The surface this nanobody covered on V-type ATP synthase subunit F was mostly the side of a helix, where charged side chains mingled with small hydrophobic ones, along with a neighboring strand and nearby loops. Every structure and binding outcome here was computed, and none was measured.

Target sequence: MSVAVIGDQTFVTGFELIGAKGFRVREAEEARKVLAELIASERYRLIILPERFTAATAEIRMQVLREGRVWPVFAIVPDLTKIKGKRLDELKSNISFAIGAKLYEE

Starting nanobody: EVQLVESGGGLVQPGGSLRLSCVGSGRIIRYYNMGWYRQAPGQEPEFLARISVIDRIDYADSVKGRFTISRDLAKSTVYLQMDYLKPEDTAVYYCNAKDLLYNKEAWGQGTQVTVSS

Computed backbone of the complex, before any changes:
Amino acid sequence: MSVAVIGDQTFVTGFELIGAKGFRVREAEEARKVLAELIASERYRLIILPERFTAATAEIRMQVLREGRVWPVFAIVPDLTKIKGKRLDELKSNISFAIGAKLYEE
Amino acid sequence: EVQLVESGGGLVQPGGSLRLSCVGSGRIIRYYNMGWYRQAPGQEPEFLARISVIDRIDYADSVKGRFTISRDLAKSTVYLQMDYLKPEDTAVYYCNAKDLLYNKEAWGQGTQVTVSS
Repeated sequence: MSVAVIGDQTFVTGFELIGAKGFRVREAEEARKVLAELIASERYRLIILPERFTAATAEIRMQVLREGRVWPVFAIVPDLTKIKGKRLDELKSNISFAIGAKLYEE
Repeated sequence: EVQLVESGGGLVQPGGSLRLSCVGSGRIIRYYNMGWYRQAPGQEPEFLARISVIDRIDYADSVKGRFTISRDLAKSTVYLQMDYLKPEDTAVYYCNAKDLLYNKEAWGQGTQVTVSS
């Protein structure tokens, strides 16, 4: 299963430690462009985004649902500056929560 | 505003090589899907090569193995290296930038490539 992460260097590096493919961006507009291409590629089942990009990416993420697609699923995660072993477990839990809360809130 | 300027076209003998360049304004090379197309007189435009914002590269079957797309983010430039050129490669070559998110396209002015003995 292929997992992508979009964010700044620190955020992306944290998720690369658990096997995600990192895509580094400076700002929300760059994140939107990268996100659109990742969705179109159909190579990723999970795309991880930092919480600060929630509003800017919302319409793009909802279009996946409108098209009836099962993949990708999106995880909105608090911006993390440091990853440790115990925090890896917390990160996994946050991903599951963000997927449930964001995908089905409407 | 997206601006693209091609260069590097010219006359070359069969079997020769050329490298086309496309300079893009601002950060376009970094965050647009960049591509090369060509059009010979009386023919439909032909896709040649594309490099995406996530570094996926695609080639048309007609040029795979002979043409190579690349980019240099520091120089805001996309290249098309064309090797083993044939008379059938004679056309005007265009650089293209496509914004998938907004479905916007920009085209360069084109550069003529002529392969003739």

Residues are numbered sequentially along each chain, with no antibody scheme. At the outset, the binder's CDR1 lay by the target's Arg26 and Glu30, CDR2 by Phe23, Leu38 and Arg43, and CDR3 along the helix from Glu29 to Glu37. Each design was built on and compared with the best one so far, called the template.

The first design, Val53Tyr/Ile54Thr, was predicted to bind less well than the template. These CDR2 residues had covered the target's Phe23, Val34, Glu37 and Leu38, and the variant could not be placed reliably. A bulky ring and a small polar side chain may both have fitted this largely hydrophobic patch poorly.

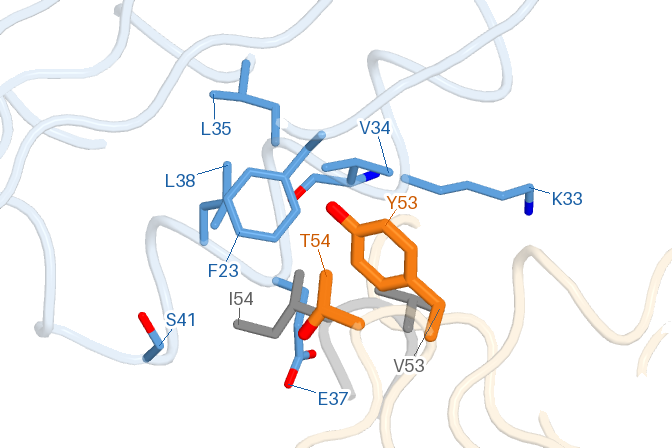
Val53Tyr/Ile54Thr laid onto the template's pose near Phe23, Val34 and Leu38, with old side chains gray, new ones orange and target residues blue. These views use one predicted model apiece and draw its polar contacts as dashes; only those that persist from model to model count as bonds in the text.

Arg27Lys/Leu100Ala/Leu101Lys loosened the predicted grip. In CDR1, Arg27 had formed a salt bridge with the target's Glu30, while the CDR3 leucines rested against Arg32, Ala36, Glu37 and Ile60. No dependable pose emerged. Shrinking one leucine and charging the other plausibly spoiled that hydrophobic cover.

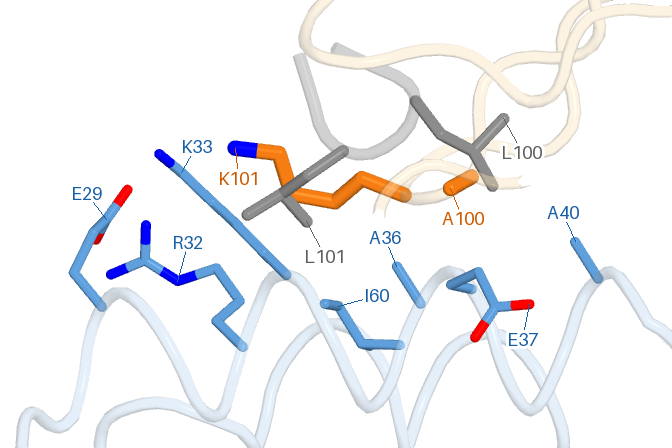
Leu100Ala and Leu101Lys near the target's Arg32, Ala36 and Ile60.

With Arg27Tyr, computed binding was about unchanged, and the template stayed. The tyrosine lay against the target's Glu30 and Lys33. It gave up the salt bridge but also removed a positive charge from beside the target's Arg26, so the effects may have canceled.

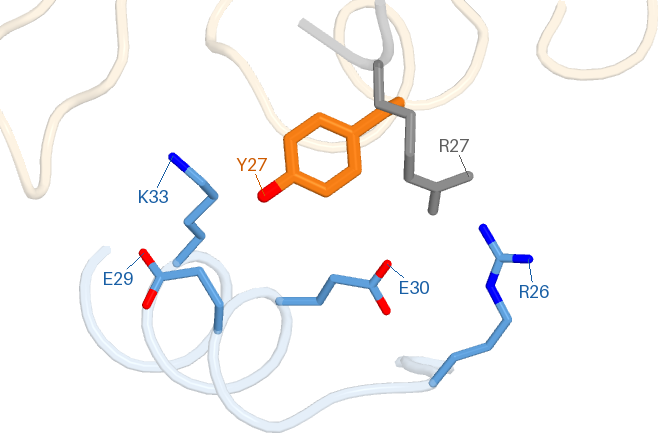
Arg27Tyr near the target's Arg26, Glu30 and Lys33.

Following Tyr31Lys/Arg50Lys/Leu100Asp, the modelled complex was less stable. Tyr31 had hydrogen-bonded to the target's Glu30 and touched Val34, while Arg50 in CDR2 had no lasting contact. The new pose was uncertain, but an aspartate at 100 would probably have faced repulsion from the target's Glu37.

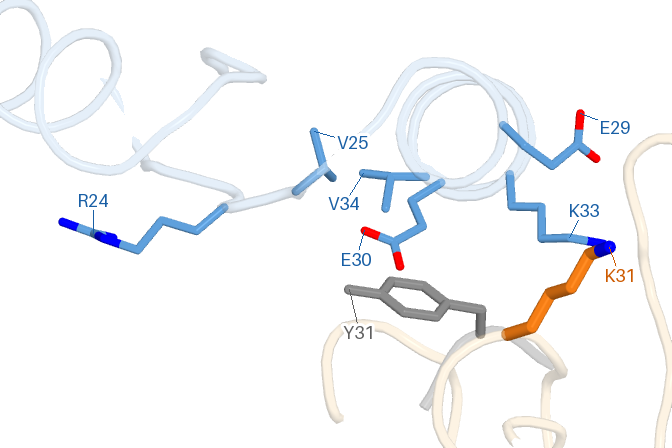
Tyr31Lys laid onto the template's pose near Glu30 and Val34.

The binder bearing Ile54Val was expected to stick less well than the template. Ile54 had reached the target's Phe23, Glu37 and Leu38, and with valine the binder found no convincing position. The loss of a single methyl group suggested that this patch needed filling closely.

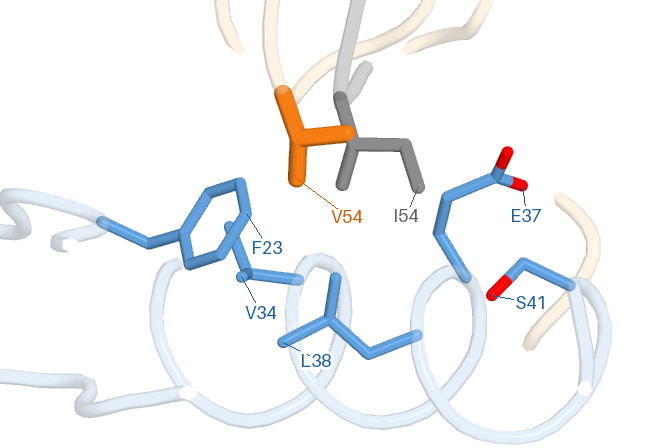
Ile54Val near the target's Phe23, Glu37 and Leu38.

For Tyr32Ser/Leu101Phe, predicted affinity went down. Tyr32 in CDR1 had only grazed the target's Lys33, whereas Leu101 sat against Arg32, Ala36 and Ile60. The rigid phenyl ring may have fitted badly, or the serine may have left CDR1 less supported. Without a trustworthy pose, the cause stayed open.

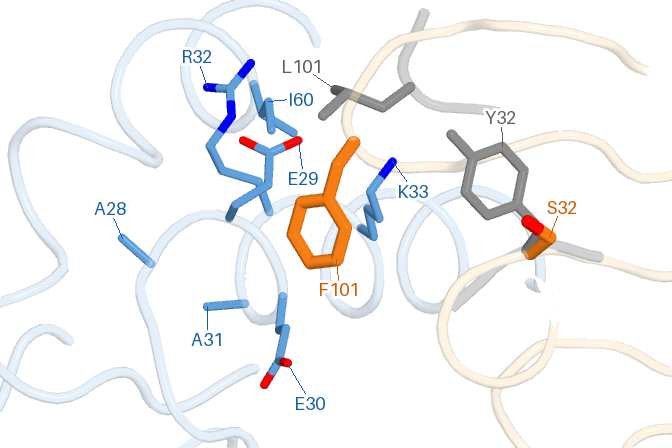
Tyr32Ser/Leu101Phe laid onto the template's pose near Arg32, Lys33 and Ile60.

Asn33Ser/Leu100Ile/Leu101Pro yielded a binder predicted to hold on less firmly, with no clear placement. Asn33 in CDR1 had hydrogen-bonded to the target's Glu37, which a shorter serine might not reach. Branched isoleucine and rigid proline could also have reshaped the part of CDR3 lying over Ala36.

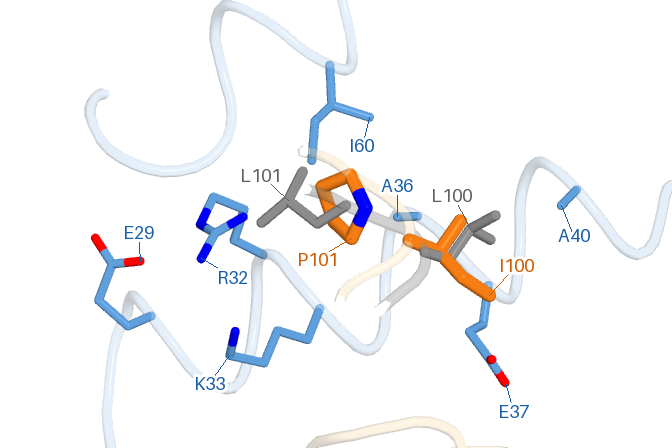
Leu100Ile and Leu101Pro near the target's Arg32, Ala36 and Glu37.

On Asp99Glu, computed binding improved greatly, and this design became the template. The CDR3 aspartate had formed a salt bridge with the target's Lys33, yet the longer glutamate only brushed Lys33 and Glu37. Elsewhere, Arg27 gained a hydrogen bond to the backbone of the target's Arg24, and Tyr31 lost its bond to Glu30 while settling against Lys33. The binder may have shifted favorably, though these contacts did not explain so large a gain.

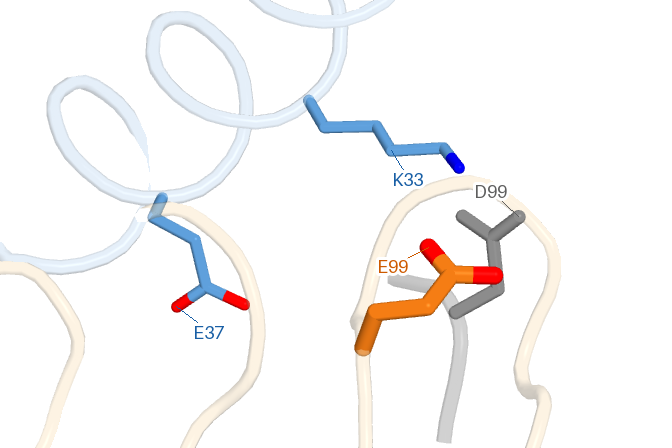
Asp99Glu near the target's Lys33 and Glu37.

After Leu101Tyr/Tyr102Arg, the complex was predicted to be far less stable, and its arrangement was unresolved. Leu101 had touched the target's Arg32, Lys33 and Ala36, and Tyr102 had hydrogen-bonded to Glu29 and Arg32. An arginine at 102 would bring positive charge toward Arg32 and Lys33, a possible source of repulsion.

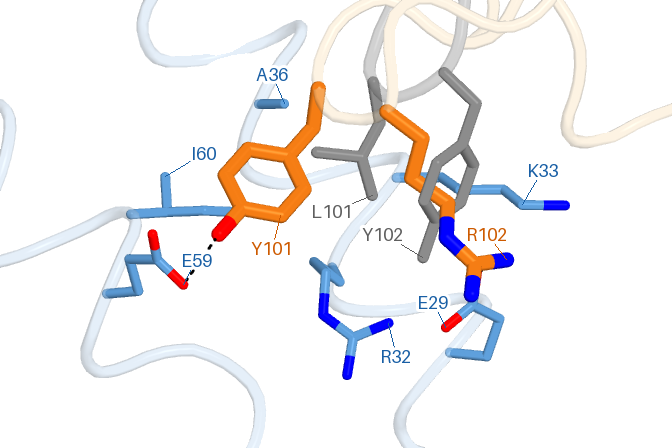
Leu101Tyr/Tyr102Arg near the target's Glu29, Arg32 and Lys33.

The binder carrying Leu100Met stuck less well in the prediction. Methionine kept the leucine's contacts with the target's Ala36 and Glu37 and extended to Ala40, but a backbone hydrogen bond to Glu37 was no longer seen. Leucine's shape may have seated the loop better despite its shorter reach.

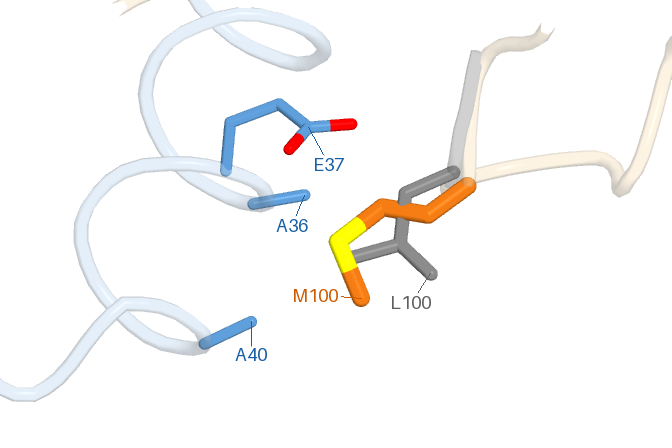
Leu100Met near the target's Ala36, Glu37 and Ala40.

For Arg30His/Tyr31Met/Arg56Ile, predicted affinity went up, and all three edits entered the template. In CDR1, His30 gave up the arginine's faint touch on the target's Arg24 and Val34, and Met31 lay against Glu30 and Val34, where the tyrosine had met Glu30 and Lys33. In CDR2, Ile56 kept contact with the target's Arg43 without setting like charges together. Less repulsion and a better hydrophobic fit were plausible reasons, but this design could not separate them.

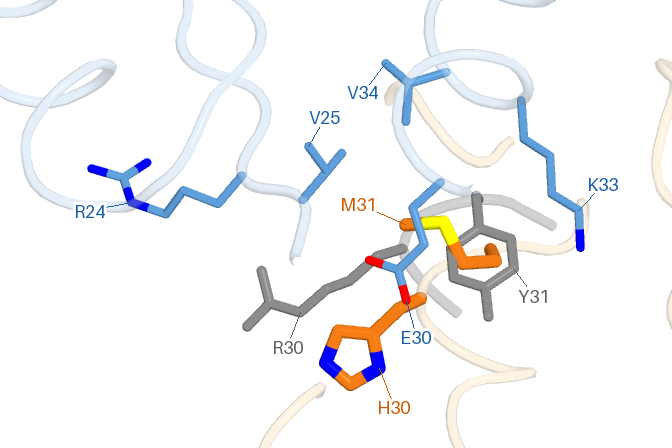
Arg30His and Tyr31Met near the target's Arg24, Glu30 and Val34.

Arg27Lys/Glu99Gln/Tyr102Leu gave a far weaker predicted grip, with no credible pose. Leucine could not reproduce Tyr102's hydrogen bonds to the target's Glu29 and Arg32. Glutamine removed a negative charge near Lys33, and lysine may have disturbed the salt bridge to Glu30. Any of these could have contributed.

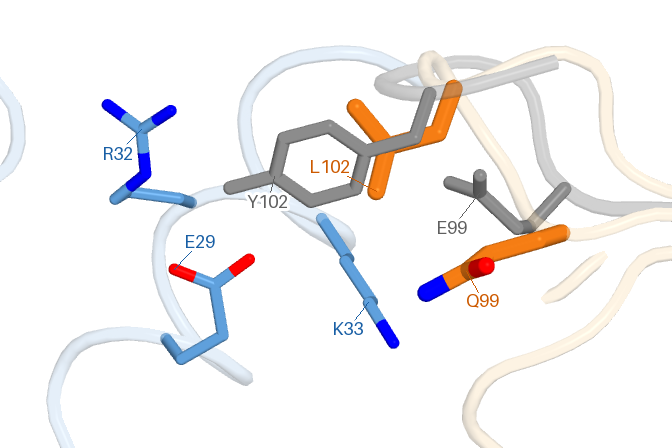
Glu99Gln and Tyr102Leu laid onto the template's pose near Glu29, Arg32 and Lys33.

With Arg27Lys/Ile56Pro, computed binding suffered. Pro56 still touched the target's Arg43, but Lys27 made no stable contact, so keeping the charge did not keep the salt bridge to Glu30. The binder's His30 picked up hydrogen bonds to Arg26 and Glu30, apparently too little compensation, and Leu100 slipped off Ala36.

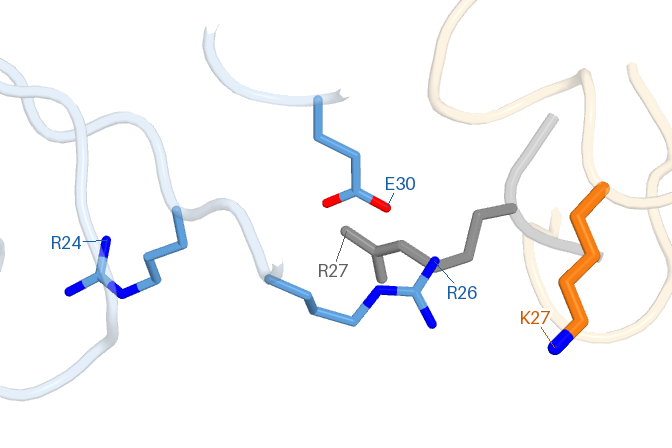
Arg27Lys near the target's Arg24, Arg26 and Glu30.

Following Tyr32Trp/Val53Ile, the modelled complex was more stable, and both edits were carried forward. Trp32 only skimmed the target's Lys33, as the tyrosine had. Ile53 reached Lys33, Val34 and Glu37, where valine in this template had met just Glu37, and the binder's Glu99 closed in on Lys33. Fuller coverage of the helix was a likely explanation, although neither edit was tested alone.

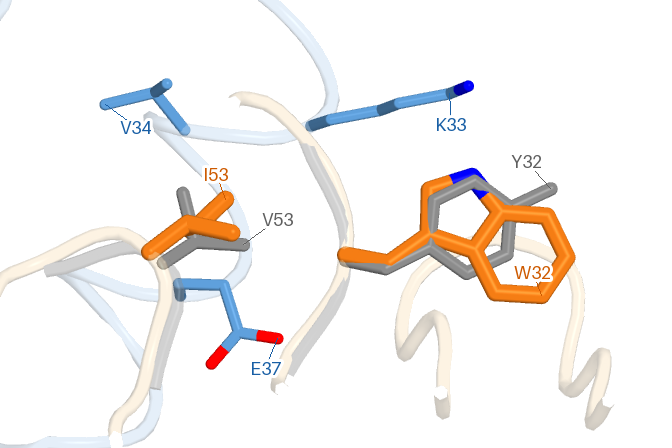
Tyr32Trp/Val53Ile near the target's Lys33, Val34 and Glu37.

The binder bearing Arg27Gln/Ile53Val/Ile54Val was expected to stick far less well. Gln27 exchanged the salt bridge with the target's Glu30 for a hydrogen bond to Arg26, and Val53 withdrew from Lys33 and Val34. Val54 kept the same neighbors with less bulk. Trimming both isoleucines probably loosened the fit, in keeping with the earlier Ile54Val result.

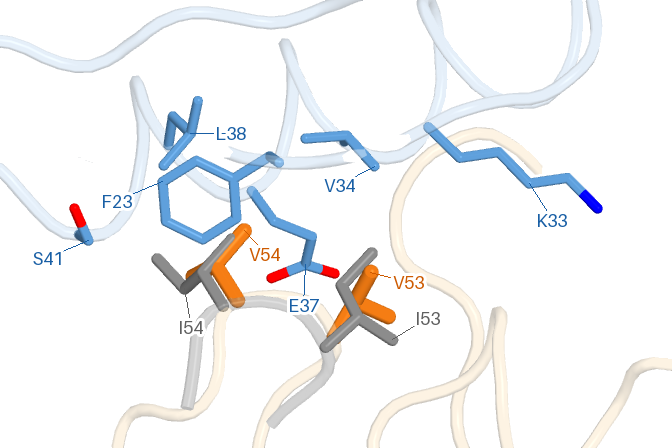
Ile53Val and Ile54Val near the target's Phe23, Val34 and Leu38.

For the reversion Met31Tyr, predicted affinity fell sharply. Tyrosine still touched the target's Glu30 and Val34, and it even added hydrogen bonds to Glu30 and the backbone of Arg24. The contacts did not account for the drop, though flexible methionine may simply have fitted this template more easily than a rigid ring.

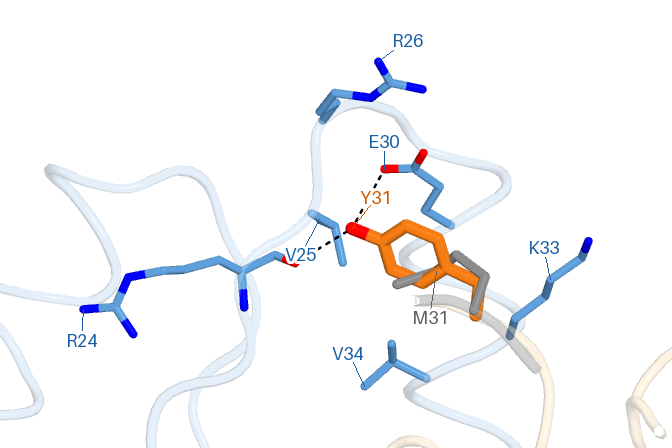
Met31Tyr near the target's Arg24, Glu30 and Val34.

Glu99Asp yielded a binder predicted to grip about as firmly, so the template kept its glutamate. Aspartate restored the salt bridge with the target's Lys33, while Leu100 lost touch with Ala36. Glutamate's large earlier advantage thus seemed to depend on the surrounding residues.

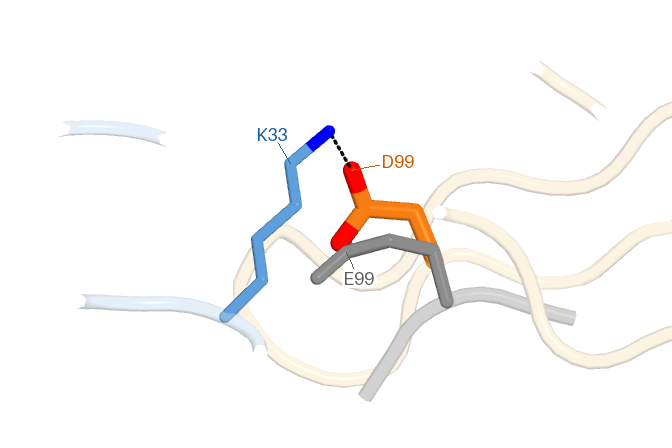
Glu99Asp beside the target's Lys33.

With Asp55Asn, computed binding was essentially unaffected, and the edit was not kept. The CDR2 aspartate had formed a salt bridge with the target's Lys21, whereas asparagine made no persistent contact. That pairing apparently added little, as is common for salt bridges exposed to water.

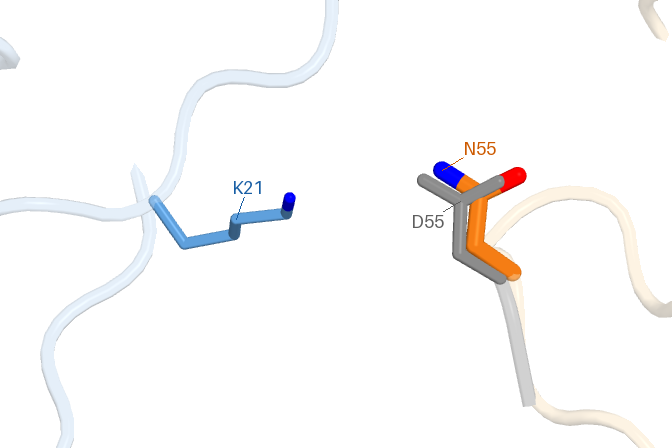
Asp55Asn beside the target's Lys21.

After Met31Arg/Ile56Tyr/Leu100Tyr, the complex was predicted to be much less stable and could not be modelled with confidence. The replaced side chains had lain against the target's Glu30 and Val34, Arg43, and Ala36 and Glu37, respectively. A charge beside Val34 or a bulky ring against the helix may have disrupted the fit.

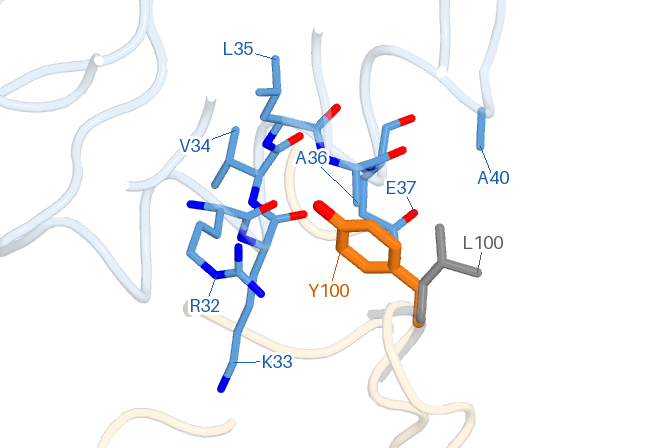
Leu100Tyr laid onto the template's pose near Ala36, Glu37 and Ala40.

The best design overall carried Arg30His/Tyr31Met/Tyr32Trp/Val53Ile/Arg56Ile/Asp99Glu. It was predicted to bind far better than the starting nanobody, with a confidently modelled interface.

Final sequence: EVQLVESGGGLVQPGGSLRLSCVGSGRIIHMWNMGWYRQAPGQEPEFLARISIIDIIDYADSVKGRFTISRDLAKSTVYLQMDYLKPEDTAVYYCNAKELLYNKEAWGQGTQVTVSS

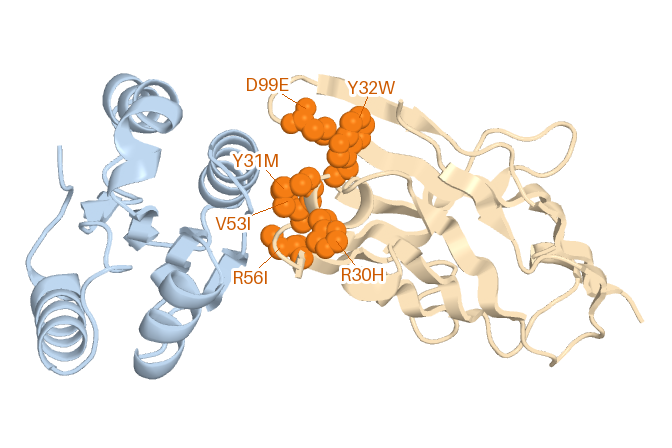
The final complex, with the target pale blue, the binder pale orange and side chains that differ from the start as orange spheres.

The predictions favored closely fitted aliphatic side chains over the target's helix and adjacent strand. That meant binder Met31 against Val34, isoleucines at 53 and 54 over Val34, Glu37, Leu38 and Phe23, and leucines at 100 and 101 along Arg32, Lys33, Ala36 and Glu37. Support was most direct at 31, 54 and 100, where single edits lowered predicted binding.

Around that core, the favored binder had Asn33 bonding to the target's Glu37, Tyr102 bonding to Glu29 and Arg32, an acidic residue at 99 near Lys33, and an uncharged Ile56 beside Arg43, though the choices at 33, 56 and 102 were only tested in combination. Position 27 accepted arginine or, in the starting design, tyrosine, and the charge at 55 was dispensable. The predictions argued against shrinking the CDR2 isoleucines, putting rings or charges at 31, 100 or 101, and assuming that an extra hydrogen bond or salt bridge would make up for a poorer fit.